# Side-chain replacements in a minibinder for a Bacteroidota response regulator

The target was a response regulator transcription factor from Bacteroidota.

Target sequence: MNSKYHLLIVDENPYVADILIQTLKADFHITVANTGHDAARLLIQGNRFDCVLTELNLSVFSGLELTKLIRMSKLIFQTPIIVLSNAPDSNTRIECLEQGVDSYISKPFNPLEVKAKIHAILRRTAPAKEESPEQKSSHLPSEDKPSWQPKSRILSMLLRGYLVAQSA

Starting binder sequence: SLPREIGEAIRRIAEEARRKLGVGEGDVVLSEAFNDMEERARLVASSSPEEAEELAEEFDALLDDATAYSRLRQ

Computed backbone of the complex, before any changes:
Amino acid sequence: MNSKYHLLIVDENPYVADILIQTLKADFHITVANTGHDAARLLIQGNRFDCVLTELNLSVFSGLELTKLIRMSKLIFQTPIIVLSNAPDSNTRIECLEQGVDSYISKPFNPLEVKAKIHAILRRTAPAKEESPEQKSSHLPSEDKPSWQPKSRILSMLLRGYLVAQSA
Amino acid sequence: SLPREIGEAIRRIAEEARRKLGVGEGDVVLSEAFNDMEERARLVASSSPEEAEELAEEFDALLDDATAYSRLRQ
Repeated sequence: MNSKYHLLIVDENPYVADILIQTLKADFHITVANTGHDAARLLIQGNRFDCVLTELNLSVFSGLELTKLIRMSKLIFQTPIIVLSNAPDSNTRIECLEQGVDSYISKPFNPLEVKAKIHAILRRTAPAKEESPEQKSSHLPSEDKPSWQPKSRILSMLLRGYLVAQSA
Repeated sequence: SLPREIGEAIRRIAEEARRKLGVGEGDVVLSEAFNDMEERARLVASSSPEEAEELAEEFDALLDDATAYSRLRQ
């Protein structure tokens, strides 16, 4: 029975990741990405998370770029994002907030404070915006979603492209 | 069959998307995502129509996210 929210933690420092895992695993299902590329790969491959906790200073694909990726995605643009990073200058904090970061936590951090902030953000965004309780409770395809309408738009695009290629 | 047609369409569109997005051999993130999708598309012909439709939806999401990633890495 998976009733826990799912977190993505993105940090290249294994000690930080381990502290967060030990603090948060009782409350959350956790996936860790040790690089920005790994995080981007997870998201692009279709993995979905209820909240992303990310460092800014990632070696290949930064936490700011990861934030932009999430906010540009039609499916996951609303995902809560918390930055956990060394205390940068105020220009960097302003840019993070302008790009859609929901909260910023400076290192060094209190892990219990991080947990409390994650819970607070999920109370405001996931339960209120996510009317999915009815979808979860009736996730069988038998009742509450027309099984073909969202698929019919996508299927039309795919079939039209294929049929054009065959007829040409 | 519909699953076969969906699988063939995904593979064709994925090939075109790779060219448009500049997916090269050194792009581990996009290359792996498209490789996985193309493999699933190759196998989908033996799946139910419902599974094929789900794969098409996943492919549409992949195209959106790959486009965003490609812009950001520029």

All structures and outcomes described here were predicted by computation, and none was tested experimentally.

## 1. Mutant A68L

A68L, in binder helix 3, was expected to leave binding about as it was. Ala68 rested against target Met72, and the larger leucine reached no additional partner. Meanwhile, binder Leu72 lost its own contact with that methionine, and binder Asp65 separated from target Ile44. The extra bulk apparently brought no net benefit, and the starting design remained the current lead.

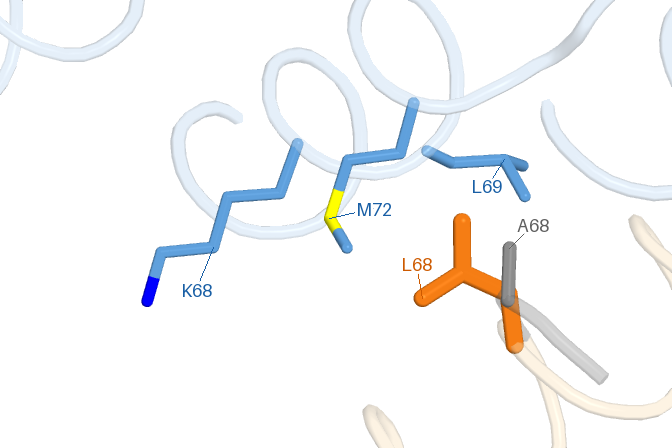
A68L beside target Lys68, Leu69 and Met72, with the old side chain gray, the new one orange and target residues blue. The close-ups each come from a single predicted structure, whose polar contacts are dashed; the discussion ignores those that don't recur across predictions.

## 2. Mutant A68R

In the computational screen, A68R was predicted to weaken binding greatly. With arginine in place of the alanine facing target Met72, no reliable bound structure emerged. Since leucine had been tolerated, the likely difficulty was arginine's length or its positive charge near target Lys74. Ala68 was retained.

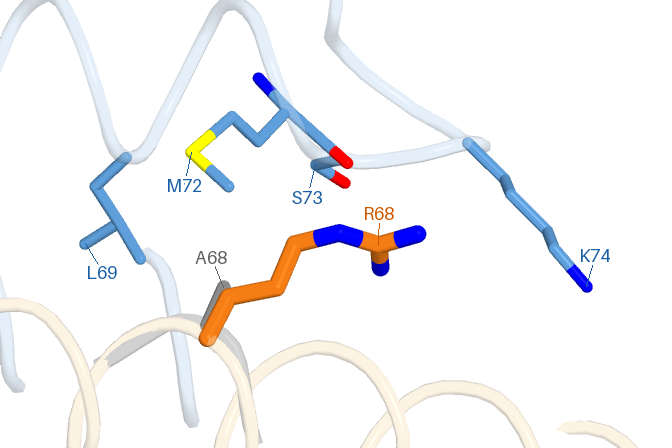
A68R with target Leu69, Met72, Ser73 and Lys74.

## 3. Mutant V29I

Next to the current lead, the V29I mutant was predicted to bind better. Val29, in binder helix 2, lay against target His37 and Arg41. Isoleucine kept these partners and also reached target Ile44, suggesting that its added carbon extended the nonpolar fit. Elsewhere, binder Arg73 gained a hydrogen bond to the backbone of target Val60 and contact with target Phe61, while binder Asp65 lost contact with target Ile44. V29I was carried forward.

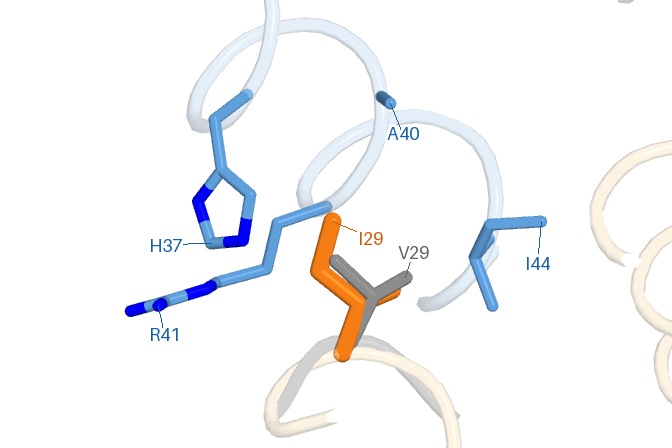
V29I with target His37, Ala40, Arg41 and Ile44.

## 4. Mutant L63D

What L63D produced in the model was much weaker binding. Leu63, in binder helix 3, only grazed target Arg153. Although aspartate offered a complementary charge, the mutant could not be placed on the target with confidence. Aspartate is short and a poor helix former, so it may have unsettled the helix without reaching the arginine. The replacement was dropped.

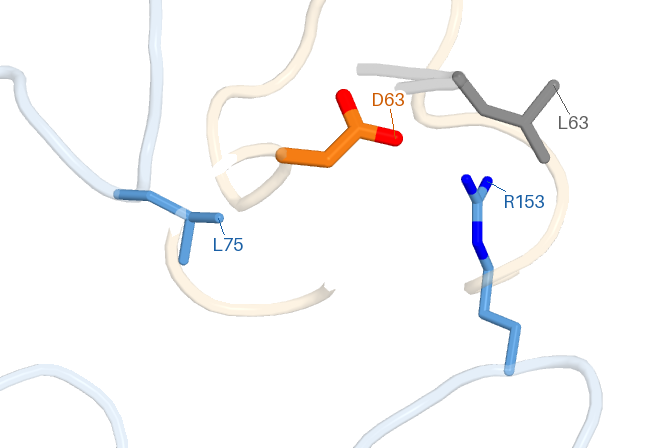
L63D laid onto the earlier design's pose, with target Leu75 and Arg153.

## 5. Mutant L63E

L63E was expected to weaken binding. The longer glutamate did form a salt bridge with target Arg153, which leucine had scarcely touched, so the contacts did not explain the loss. Both acidic replacements fared worse than leucine, which may have helped support the binder's own fold. Leu63 stayed.

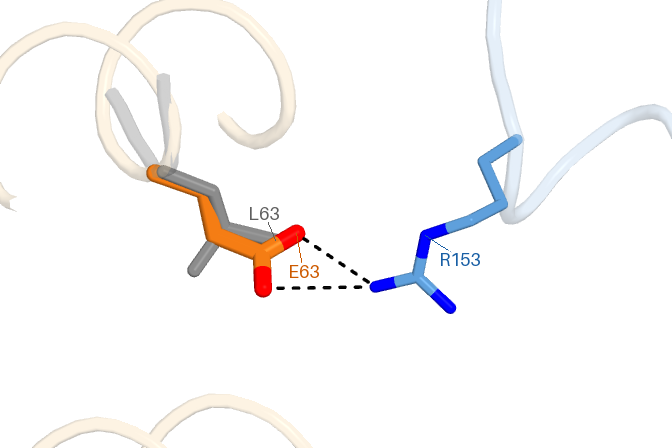
L63E with target Arg153.

## 6. Mutant I29V, Y69F

Together, I29V and Y69F were predicted to weaken binding sharply. In the current lead, Ile29 touched target His37, Arg41 and Ile44, while Tyr69 in helix 3 lay against target Ala40, Ile44 and Phe61. The mutant gave no dependable complex and was set aside.

Restoring Val29 left it differing from the starting design only by the tyrosine hydroxyl, which in that design had hydrogen-bonded to target His37. The hydroxyl therefore appeared to matter, at least alongside Val29, although the current lead lacked that bond.

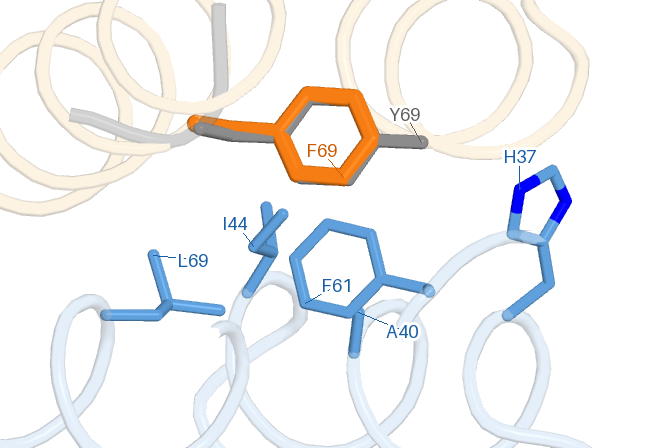
Y69F with target His37, Ala40, Ile44, Phe61 and Leu69.

## 7. Mutant A61E, D64E

Compared with the current lead, the mutant carrying A61E and D64E was modelled as binding far worse. In binder helix 3, Ala61 had touched target Leu75, and Asp64 had formed salt bridges with target Lys74 and Arg153. With both replaced, the bound arrangement became uncertain. A charge beside the target leucine or a disturbed salt-bridge geometry could have been responsible, but the effects were not separated. Neither replacement was kept.

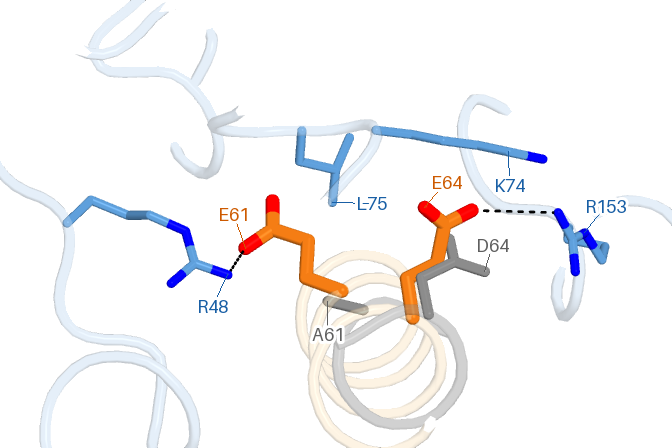
A61E and D64E with target Arg48, Lys74, Leu75 and Arg153.

## 8. Mutant D65N

D65N produced tighter predicted binding. Asp65, in binder helix 3, had hydrogen-bonded to target Ser73. Asparagine preserved that bond, added one to the backbone of target Leu43 and settled against target Ile44. Unlike a carboxylate, an amide can donate a hydrogen bond to a backbone carbonyl, and it is less costly to bury, which plausibly explained the gain.

Among other shifts, binder Asp60 gained a hydrogen bond to the backbone of target Arg153, and binder Asp64 lost its salt bridge to target Lys74. D65N joined V29I in the current lead.

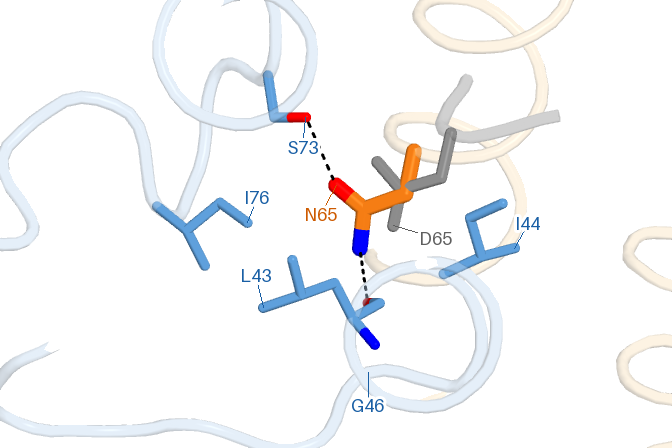
D65N with target Leu43, Ile44, Gly46, Ser73 and Ile76.

## 9. Mutant N65W

N65W was expected to weaken binding severely. Binder Asn65 had linked the target's Leu43 backbone and Ser73 while touching its Ile44, whereas tryptophan yielded no trustworthy placement. The indole was probably too large for this space and unable to reproduce the amide's hydrogen bonds. Asn65 was retained.

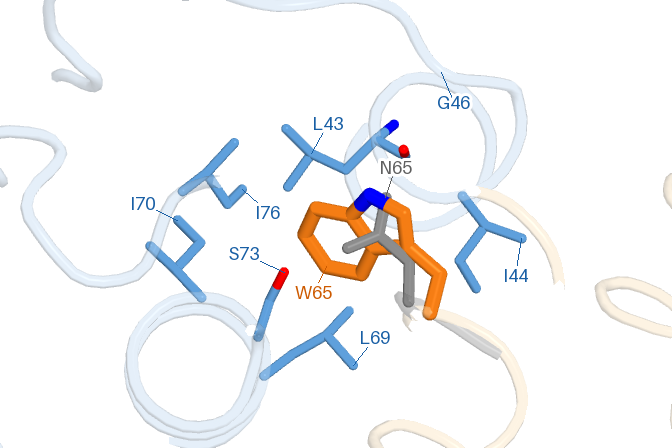
N65W with target Leu43, Ile44, Gly46, Leu69, Ile70, Ser73 and Ile76.

## 10. Mutant E5R, N65D

In the screen, E5R with N65D was predicted to weaken binding greatly. Glu5, in binder helix 1, had rested on target Leu158 and Tyr162, and the reversion at position 65 removed the amide that bonded to the backbone of target Leu43. No reliable complex was obtained, and the pair was discarded.

Mutant 3 had adopted a defined bound structure with Asp65 and differed from this one only at position 5. Arginine there thus appeared to add a penalty of its own, perhaps through charge reversal near a basic stretch of the target.

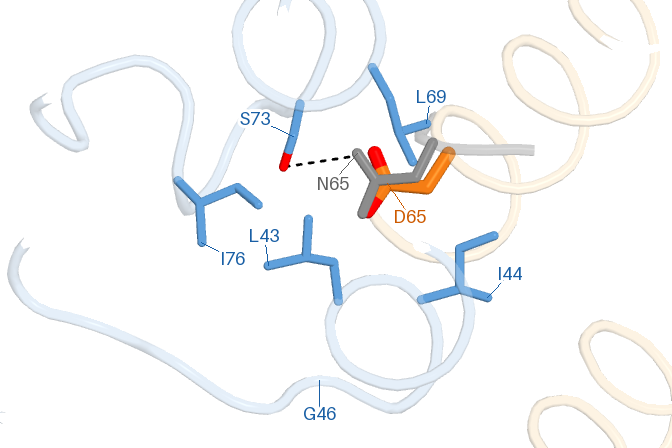
N65D with target Leu43, Ile44, Gly46, Leu69, Ser73 and Ile76.

## 11. Mutant T67I

Next to the current lead, the T67I mutant was predicted to bind far worse. Neither threonine nor isoleucine at this helix 3 position made persistent contact with the target, so direct contacts offered no explanation. Farther away, binder Ile6 parted from target Leu155, and binder Leu30 and Leu62 from target Ile44. Gains elsewhere, including a salt bridge from binder Asp60 to target Lys74, apparently did not compensate. Thr67 stayed.

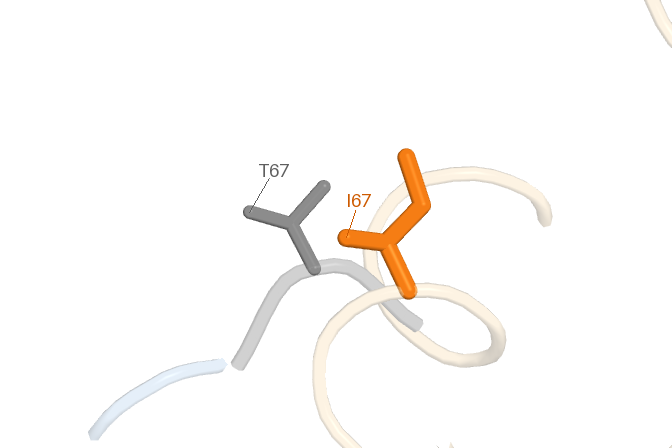
T67I, with no target residue close enough to be drawn.

## 12. Mutant I29Q, N65L

What I29Q and N65L produced together was weaker computed binding. Binder Ile29 had touched target His37, Ala40 and Arg41, but glutamine kept only Arg41. Binder Leu65 nestled against target Ile44, Leu69 and Ile76 at the cost of asparagine's hydrogen bonds. The salt bridge between binder Asp-free helix 2 residue Glu32 and target Arg41 also disappeared. Either reduced packing or lost polar interactions could have accounted for the decline, and neither replacement was kept.

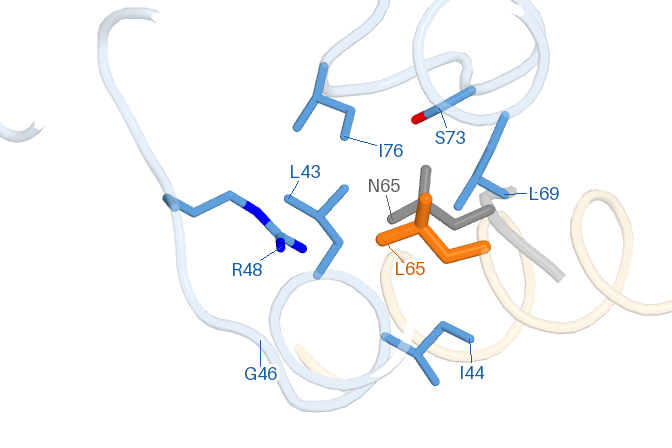
N65L with target Leu43, Ile44, Gly46, Arg48, Leu69, Ser73 and Ile76.

## 13. Mutant L72I

L72I was expected to leave binding essentially unchanged. Near the end of binder helix 3, both isomers contacted target Phe61, Glu65, Lys68, Leu69 and Met72. This patch seemed to accept an aliphatic side chain of that size with either branching pattern. The current lead kept Leu72.

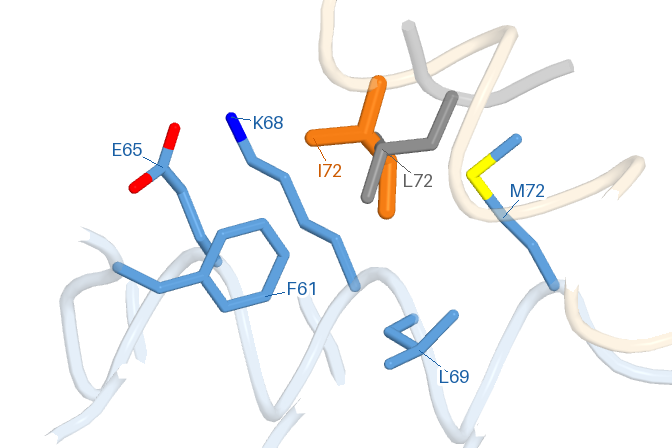
L72I with target Phe61, Glu65, Lys68, Leu69 and Met72.

## 14. Mutant A68F, R71M

The combination of A68F and R71M was predicted to weaken binding sharply. Ala68 and Arg71, about a turn apart in binder helix 3, had both leaned on target Met72, and the mutant had no well-defined position on the target. A rigid phenyl ring may have crowded a site that tolerated leucine, but the loss of arginine could also have contributed. Both replacements were dropped.

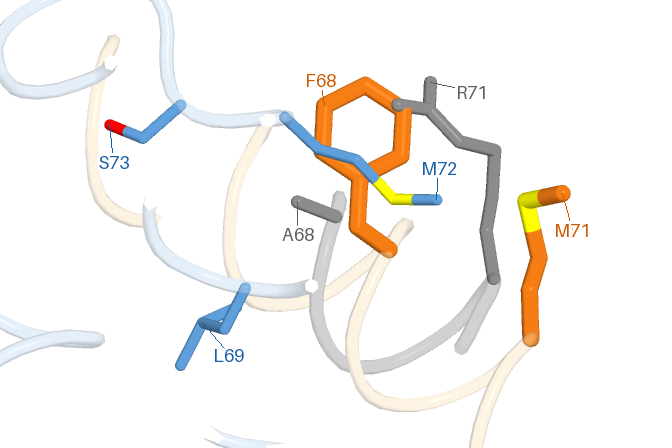
A68F and R71M with target Leu69, Met72 and Ser73.

## 15. Mutant A33V, D64L

Relative to the current lead, the mutant with A33V and D64L was modelled as binding better. Ala33, in binder helix 2, had only brushed target Ile44 and Gln45, whereas valine packed against both and against target Arg41. Binder Leu64 exchanged aspartate's contacts with target Ser73 and Lys74, including a backbone hydrogen bond, for contact with target Leu75.

Binder Val28 and Glu32 also engaged target His37, and binder Arg73 formed a salt bridge with target Glu65, although binder Asn65 lost its bond to target Ser73. Fuller nonpolar packing was a plausible cause of the gain, but neither replacement was tested alone. Both were carried forward.

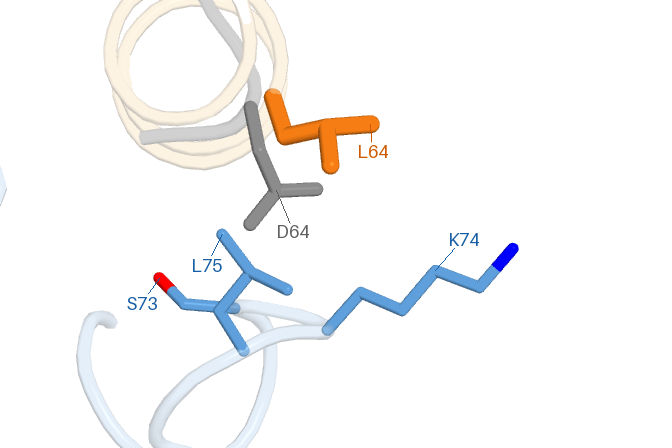
D64L with target Ser73, Lys74 and Leu75.

## 16. Mutant L64E

What L64E produced in the model was tighter binding. Glutamate kept leucine's contact with target Leu75, lay along target Lys74 and hydrogen-bonded to that lysine's backbone. Binder Asn65 also regained its bond to target Ser73. Glutamate seemed to combine packing by its methylene groups with hydrogen bonding by its tip, and it entered the current lead.

This result cast suspicion on A61E in mutant 7, which had also carried Glu64, although the surrounding sequences differed.

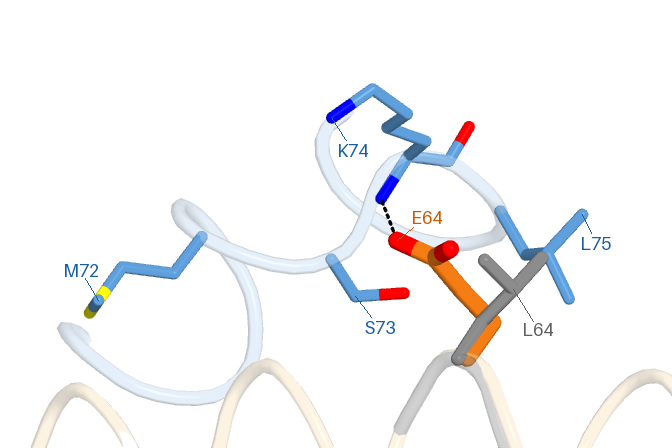
L64E with target Met72, Ser73, Lys74 and Leu75.

## 17. Mutant D60E

D60E was expected to leave binding much as it was. Asp60, in binder helix 3, had hydrogen-bonded to target Ser152 and the backbone of target Arg153. Glutamate made no lasting target contact, and binder Ala56 separated from target Ile154. The contacts did not explain the neutral result, though the lost bonds may have offered little advantage over bonds to water. Asp60 was retained.

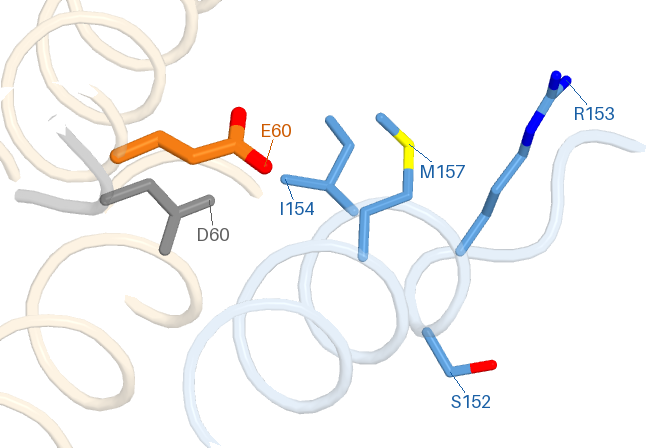
D60E with target Ser152, Arg153, Ile154 and Met157.

## The final design and the target's preferences

Mutant 16 was the best design overall. It carried V29I, A33V, D64E and D65N and was predicted to bind far better than the starting design, with a confidently modelled interface.

Final binder sequence: SLPREIGEAIRRIAEEARRKLGVGEGDVILSEVFNDMEERARLVASSSPEEAEELAEEFDALLENATAYSRLRQ

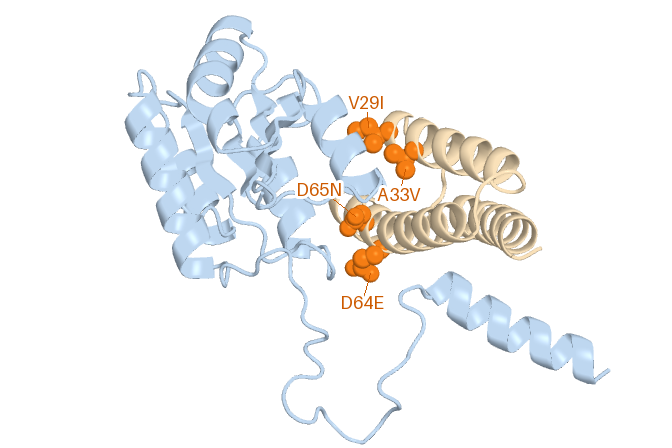
The whole final complex, with the target pale blue, the binder pale orange and the side chains that differ from the start as orange spheres.

The predictions favored branched nonpolar side chains on binder helix 2, with Ile29, Leu30 and Val33 covering the target surface formed by His37, Arg41, Ile44 and Gln45. On helix 3, they favored a small neutral amide at position 65, linking the target's Leu43 backbone and Ser73, and glutamate at position 64, beside target Lys74 and Leu75. Tyrosine suited binder position 69, against target Ile44 and Phe61. Around target Met72, alanine sufficed at binder position 68, and either leucine or isoleucine served at 72. Binder Ile6, Ala9, Ala56 and Phe59 covered target Ile154, Leu155 and Leu158, but were never varied.

The predictions disfavored acidic residues at binder position 63, tryptophan at 65, isoleucine at 67 and arginine at 68. Less directly, they also argued against arginine at 5 and loss of the hydroxyl at 69. Overall, they favored modest changes that extended packing or reached the target's backbone with a hydrogen bond, whereas added bulk or a new salt bridge did not by itself ensure better predicted binding.